# Shaping a nanobody against a phospholipase/carboxylesterase/thioesterase domain

The target is a eukaryotic phospholipase/carboxylesterase/thioesterase domain-containing protein: MAMDWQPEGPAMLEEIQPKPGQPHTHTVIFLHGRGDTASNFLKGLTHNNTWTDSQARSPFDIFPTFRWIFPTAGLKPCARPNGPRVMSQWFDLWDAVSVEHEMLMQPGLKDSVERIRGLVAEEAARLGGRWDKIVLMGISQGGATSVHTLLNLAFPASYTGPKRLGAFVGVSCRLPFLGRNLQQTRSILGLQGVPQGNEVLVNTPMLLEHCADDQTVLVGSGKQLRDTLRAFGANVEWREYSEGGHWFKSPEGLQDWKAFLEKVLPRN

The starting nanobody, numbered sequentially along its chain: QVQLQESGGGLVQAGGSLRLSCAASGSITGNPPRGWYRQAPGKQREFVAISDGAQTFYAGSVKGRFTISRDNAKNTVYLQMNSLEPEDTAVYYCNVVLGMNEYWGQGTQVTVSA

Co-folded model of the target and the binder:
């Protein structure tokens, strides 16, 4: 290609502060799916009431002390010849099932994981070093990116708490580079500063939500992610909804998410 | 469910300018990335530009001459084409990729005479 493969301008993010007069107790970092942006994703969550509880409350109302960060994946070239040439995506993808082209995902996933690890560290610093007050979550490709971020997340020597985030939540997501042990999965990305053991997985409570009728990421792929994380030592709660497609199940999904966070997040 | 309609094409002399518009209608739930492609006679469709509202990305052959912009209130994306050359002659298509779906307009003809 005779084009400049660098986008102009920074990849943006959306920030939602805690409600006025409330302290900042936790931060949610929430990654959108392929083809989306932070601003578009946030509008979909808030203006369409697609993620509300049975009383039509939004998660921002339910947890008024939470700060929210929605990073945008950014514009990246696509290699597949019969599709878009450039997309907003965390990593490029030939298709969901092709092993022949799976290494196409590696460069973008590496860069995205590096960027999100940096964001997690920045938010932990904002919380006075409380890594255990960060919720990392994502949907679809954002969930996949978040999983690899967690797998590759090391803690600084100055951190004396449990080697964990507050929680991990994946929605309608799969594991890129499936079929590998933990060390092999980490080594795909070739990042510096990665953990040697599995403490982050053992210690970080995890929730996976998936609709059984999802035709984009089959529920079986979500179950493979669940089983792989459990094999790596994680405690994974699984919620499966009979319908809802490739999206959040409302109100059940938000209600399960709320109950999960209330159970697992540190209160102080 | 998403419909895209291009307008603003036409005949222009080399060195001239045109502004293309692409209005979207239907079930757009926000401001997804919007792009422009073009197809000259006998050639494959090629990428021109895309914007996600913050970042922009241009093909090398148009960088510096073309500018993509958006009016989110009107669900419209624009392509300002300056310093047009005969090689820019093509049918111009806008698109949006929304999740797994690709939506395309029917195209607008741009003809640049020497």
């Amino acid at each position: 290609m005779a084009m400049d493969w660098q986008p102009e301008g920074p990849a943006m993010l959306e920030e939602i502060q805690p409600k006025p007069g409330q302290p900042h107790t936790h931060t949610v970092i929430f990654l959108h799916g392929r083809g989306d942006t932070a601003s578009n994703f946030l509008k979909g969550l808030t203006h369409n009431n697609t993620w509300t509880d049975s009383q039509a409350r939004s998660p921002f109302d339910i947890f008024p002390t939470f700060r929210w960060i929605f990073p945008t994946a950014g514009l990246k070239p696509c290699a597949r010849p019969n599709g878009p040439r450039v997309m907003s995506q965390w990593f490029d993808l030939w298709d969901a099932v092709s092993v022949e082209h799976e290494m196409l995902m590696q460069p973008g996933l590496k860069d995205s994981v590096e960027r999100i690890r940096g964001l997690v560290a920045e938010e932990a610093a904002r919380l006075g070093g409380r890594w255990d007050k960060i919720v990392l979550m994502g949907i679809s490709q954002g969930g996949a990116t978040s999983v690899h971020t967690l797998l590759n997340l090391a803690f600084p020597a100055s951190y004396t708490g449990p080697k964990r985030l507050g929680a991990f939540v994946g929605v309608s997501c799969r594991l890129p580079f499936l079929g590998r042990n933990l060390q092999q999965t980490r080594s795909i990305l070739g990042l510096q500063g990665v953990p040697q053991g599995n403490e982050v997985l053992v210690n970080t409570p995890m929730l996976l939500e998936h609709c059984a009728d999802d035709q984009t990421v089959l529920v079986g792929s979500g179950k493979q992610l669940r089983d792989t994380l459990r094999a790596f030592g994680a405690n994974v709660e699984w919620r499966e909804y009979s319908e809802g497609g490739h999206w959040f199940k409302s109100p059940e999904g938000l209600q399960d998410w709320k109950a999960f966070l209330e159970k697992v997040l540190p209160r102080n | 469910q998403v419909q895209l309609q291009e307008s603003g094409g036409g005949l222009v002399q080399a060195g001239g300018s045109l502004r293309l518009s692409c209005a979207a209608s239907g079930s757009i739930t926000g401001n997804p990335p919007r792009g422009w492609y073009r197809q000259a006679p006998g050639k494959q469709r090629e990428f021109v530009a895309i914007s996600d509202g913050a970042q922009t990305f241009y093909a090398g052959s148009v960088k510096g001459r073309f500018t993509i912009s958006r009016d989110n209130a009107k669900n419209t994306v624009y392509l300002q084409m300056n310093s047009l050359e005969p090689e820019d002659t093509a049918v111009y298509y806008c698109n949006v990729v929304l999740g797994m779906n690709e939506y395309w307009g029917q195209g607008t003809q741009v003809t640049v005479s020497a």

All structures and binding effects here are computed predictions, not measurements.

## CDR2 and the target's L75

How does the Q55L, T56K variant stack up against the starting design?

Prediction: far behind it. Binder Q55 in CDR2 lies against the target's P7, P10, A11 and L75 and hydrogen-bonds to the backbones of G9 and L75, while binder T56 pairs backbone to backbone with target E8. The variant finds no reliable binding position. Leucine cannot make glutamine's side-chain hydrogen bonds, a plausible cost, but either mutation could be responsible.

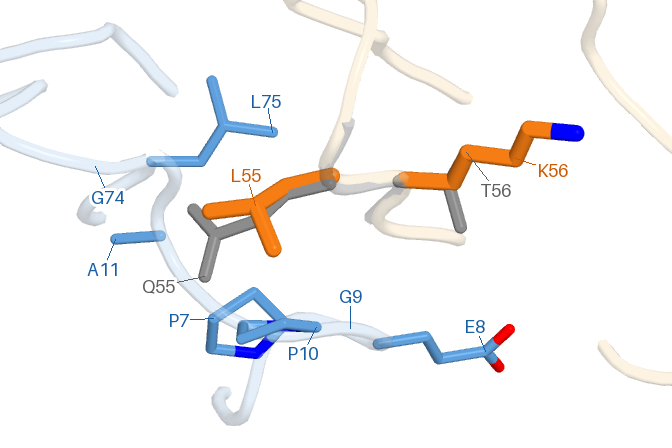
Q55L and T56K laid onto the starting pose near target E8, G9 and L75, with old side chains gray, new ones orange and target residues blue. Each close-up shows one of several predicted models, with close polar atoms joined by dashes; the text goes by what most predictions agree on, which may be fewer bonds.

In what direction, if any, would D52Y move binding?

Prediction: sharply downward. Binder D52, also in CDR2, nestles against target T37 and L75. With tyrosine there, no convincing complex forms, perhaps because the large ring does not fit.

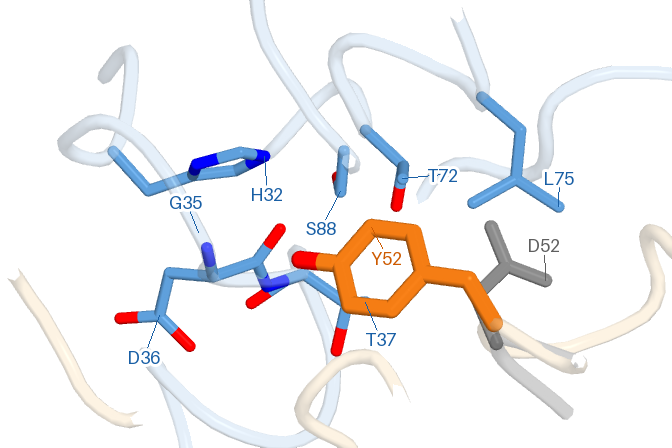
D52Y laid onto the starting pose, near target T37, T72 and L75.

## CDR3 and CDR2 around the target's G35 and N40

Might the L98N variant be expected to bind more poorly?

Prediction: no, it should bind better. Leucine at this CDR3 position has no lasting contact with the target, whereas asparagine hydrogen-bonds to target N40. Binder N31 also gains a hydrogen bond to target S39, and binder G99 pairs backbones with target G35. An amide seems to suit this polar patch. The variant becomes the incumbent, the best design so far, on which the next mutation is made.

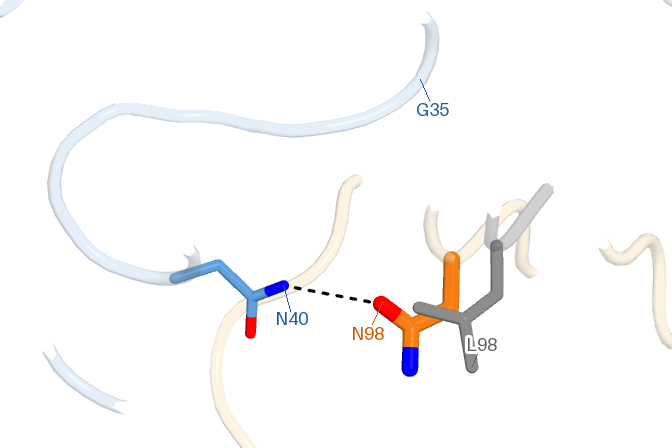
L98N beside target G35 and N40.

Is D52S tolerated without loss of affinity?

Prediction: no, much affinity is lost. The binder's aspartate rests on target T37 and L75, but the serine variant has no dependable pose. Since both a larger and a smaller residue fare badly, bulk cannot be the whole story. Aspartate's particular shape or charge may matter.

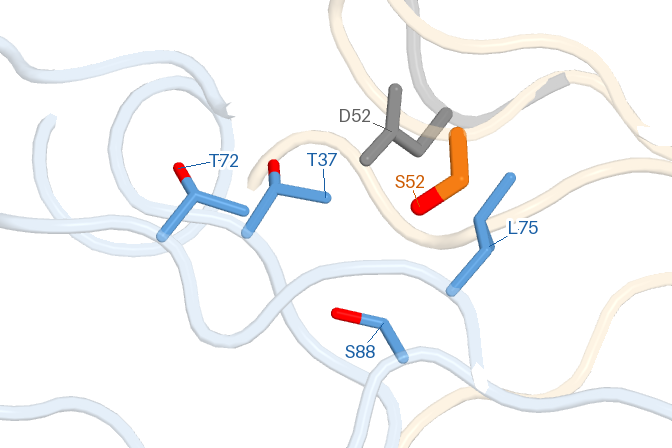
D52S laid onto the incumbent's pose, near target T37, L75 and S88.

Where does the I50A, G99I variant stand relative to the incumbent?

Prediction: behind it. In CDR2, I50 touches target L75 and V86, while alanine reaches only V86. In CDR3, I99 leans on target D36 but gives up glycine's backbone bond to G35. CDR1 changes too: binder N31 loses its bonds to target S39 and N40, and P32 leaves N40, though T29 gains a bond to it. Thinner hydrophobic packing and a disturbed polar network could both contribute.

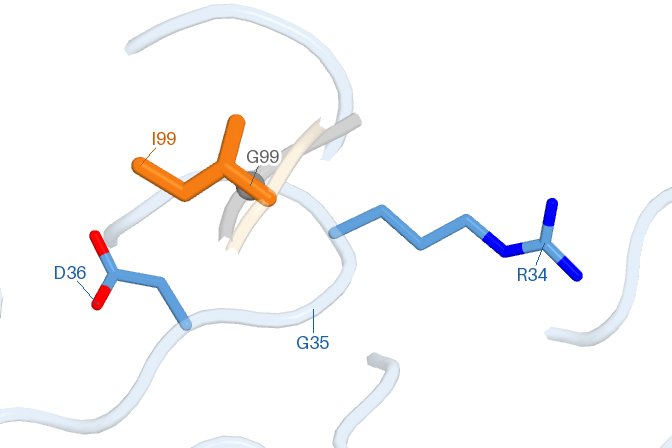
G99I beside target R34, G35 and D36.

Which way, if at all, would V97I with M100L shift binding?

Prediction: upward. In CDR3, I97 keeps valine's contact with target P84 and extends to M87. M100 only grazes target R34, whereas L100 settles against T216. Binder Q55 adds packing on target G9, while framework Y37 stops packing on target R85. Both new side chains appear to cover more target surface, so neither can take sole credit. The pair joins L98N in the incumbent.

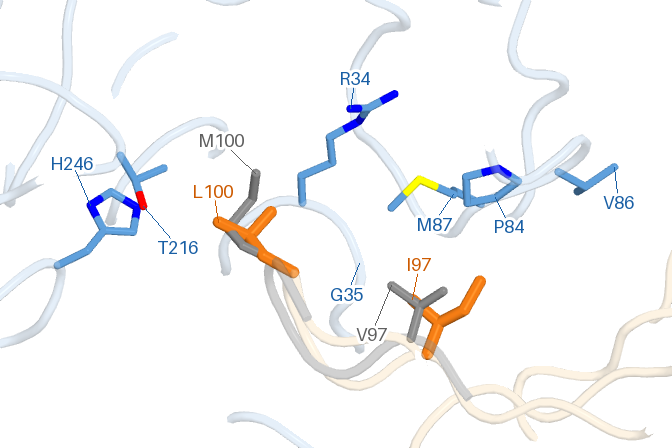
V97I and M100L among target R34, P84, M87 and T216.

## The target's N-terminal loop and the N40 helix

Should we expect the T56L variant to bind more poorly?

Prediction: yes, far more poorly. Binder T56 pairs its backbone with target E8. Leucine pairs with Q6 instead and merely rests against E8. Framework F47 trades target W5 for M3, and binder I97 and L100 lose target P84 and T216. A backbone bond looks indifferent to side chains, yet this mutation seems to shift the pairing and unsettle distant contacts.

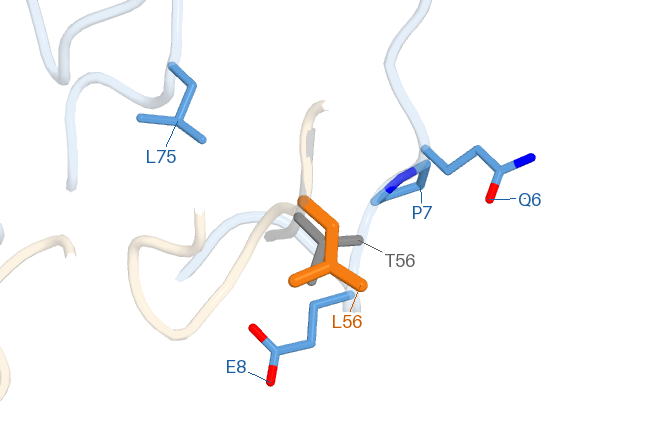
T56L alongside target Q6, P7 and E8.

Can the binder take N31P without losing affinity?

Prediction: yes, affinity is about unchanged. In CDR1, N31 makes a backbone hydrogen bond to target N40, which proline replaces with packing on S39 and N40. Binder T29 picks up target H47, while binder F47 loses target W5. These exchanges may roughly cancel, and the incumbent keeps N31.

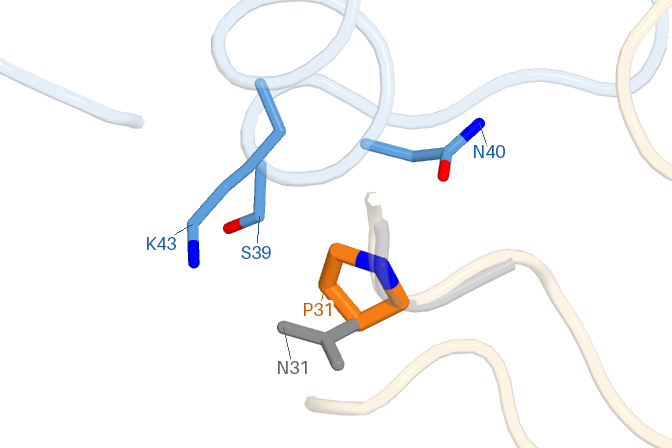
N31P facing target S39, N40 and K43.

How does the A54G variant compare with the incumbent?

Prediction: it falls far behind. The methyl group of binder A54 in CDR2 sits against target M12, and with glycine no trustworthy pose emerges. Glycine removes that small hydrophobic contact and allows more backbone motion, either of which could loosen the loop.

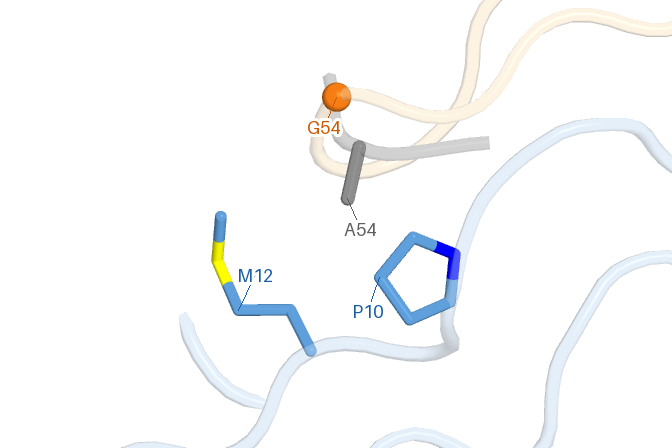
A54G laid onto the incumbent's pose, near target P10 and M12.

## CDR2 and CDR1 near the target's W5 and N40

In what direction, if any, would F57V move binding?

Prediction: neither way, it stays about level. Binder F57 in CDR2 spreads across target W5, Q6, P7, L75, P77 and V86. Valine keeps W5, P7, L75 and V86 but lets go of Q6 and P77. The ring's extra reach apparently brings little net benefit. The incumbent is unchanged.

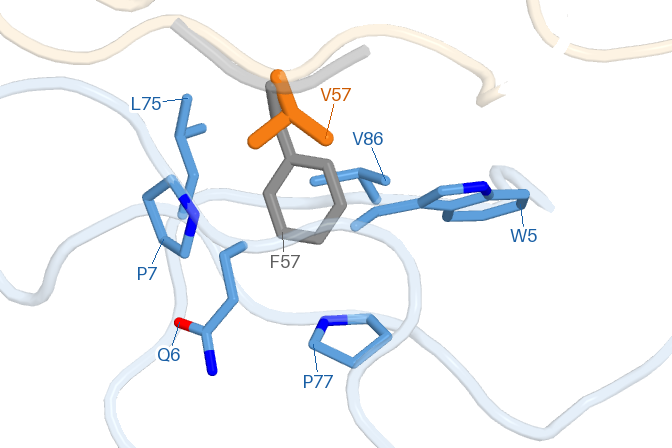
F57V among target W5, P7, L75 and V86.

Might the P32I variant bind more weakly?

Prediction: yes, weaker binding is expected. Proline and isoleucine at this CDR1 position both touch target N40. However, the backbone bond of binder N31 moves from target N40 to T37, and binder F47 loses target W5, although binder Y37 regains its packing on target R85. Proline's rigid ring may help hold CDR1 in a favorable shape.

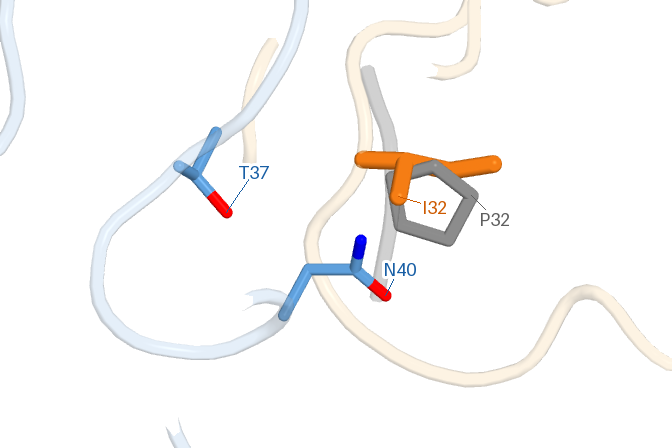
P32I near target T37 and N40.

Is T29Y together with A54G tolerated without loss of affinity?

Prediction: no, the loss is large. Binder T29 in CDR1 only brushes target K43 and N48, while binder A54 contacts target M12. The variant has no credible bound arrangement. A54G alone does the same, so this says little about tyrosine at position 29.

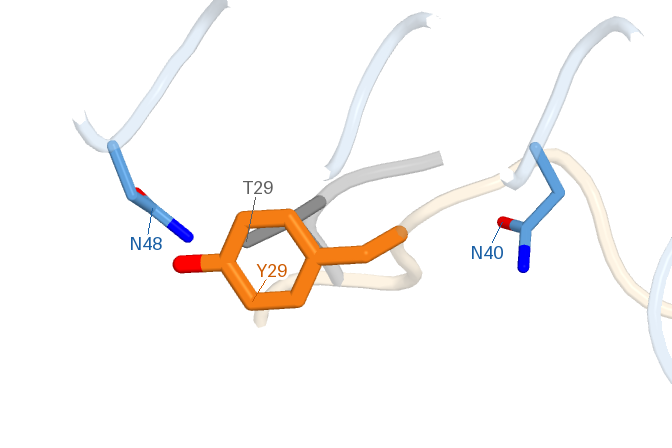
T29Y laid onto the incumbent's pose, near target N40 and N48.

How does the F57L variant measure up to the incumbent?

Prediction: far behind it. Leucine retains target P7 and V86 but loses phenylalanine's contacts with W5, Q6, L75 and P77. Binder Q55 stops packing on target G9, while binder Y37 packs on target R85 again. Size alone is no explanation, since the smaller valine is tolerated. Leucine's differently branched shape may fit awkwardly.

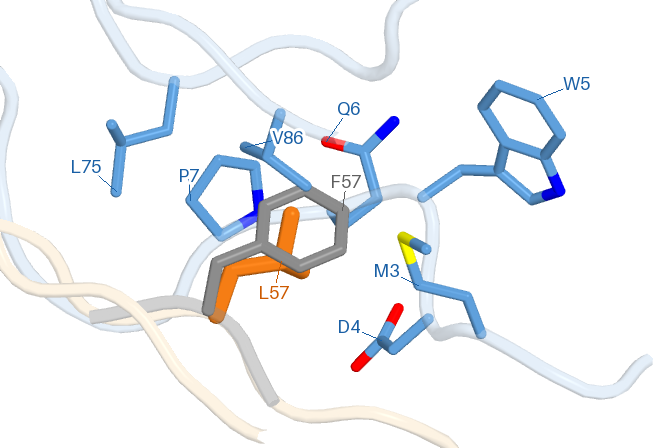
F57L near target W5, P7, L75 and V86.

Which way, if at all, would F57G move binding?

Prediction: upward. Glycine gives up the ring's broad packing and only skims target W5 and P7. Its neighbor, binder Y58, gains a backbone hydrogen bond to target W5, while framework F47 and Y37 add packing on target M1 and R85, respectively. Removing the side chain may let the target's N-terminal loop settle differently against the binder. Lost packing therefore cannot by itself explain the leucine result. This variant becomes the incumbent.

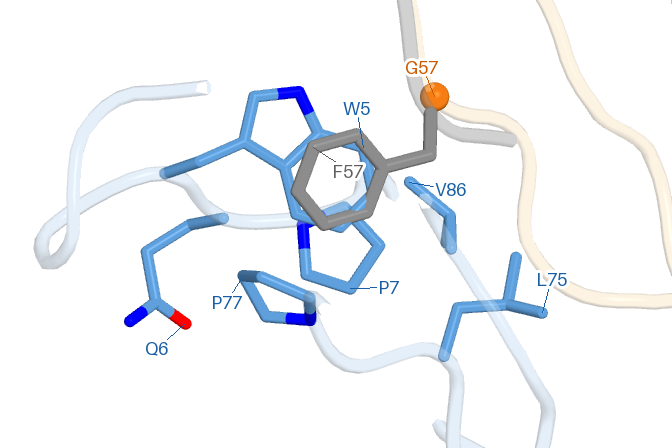
F57G among target W5, P7, L75 and V86.

## The whole interface

The best design carries F57G, V97I, L98N and M100L, has a confidently modelled interface, and is predicted to bind far better than the start: QVQLQESGGGLVQAGGSLRLSCAASGSITGNPPRGWYRQAPGKQREFVAISDGAQTGYAGSVKGRFTISRDNAKNTVYLQMNSLEPEDTAVYYCNVINGLNEYWGQGTQVTVSA

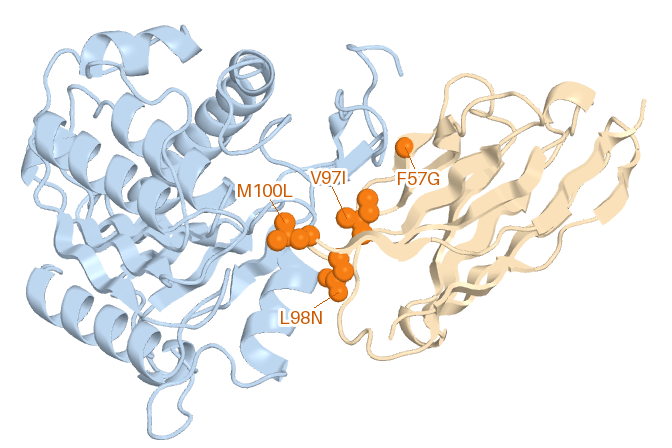
The final complex, with the target pale blue, the binder pale orange and side chains that differ from the start as orange spheres.

The predictions favor a CDR2 that keeps D52 against target T37 and L75, A54 against M12, and T56 paired with E8. They also support keeping Q55 with its backbone-directed hydrogen bonds and hydrophobic I50 on target L75 and V86, though these were only changed alongside other mutations. At binder position 57, glycine is preferred, with phenylalanine and valine about level behind it.

In CDR3, the predictions favor a polar amide at 98 for target N40, and the aliphatic pair I97 and L100 for target P84, M87 and T216. G99 supplies a backbone bond to target G35. CDR1 prefers proline to isoleucine at 32 and accepts asparagine or proline at 31. Framework Y37 and F47, never varied, provide aromatic packing around target R85 and V86, and binder K63 forms a salt bridge with target E8.

The changes the predictions argue against most strongly all involve CDR2: tyrosine or serine at 52, glycine at 54, leucine at 56 or 57, and Q55L combined with T56K.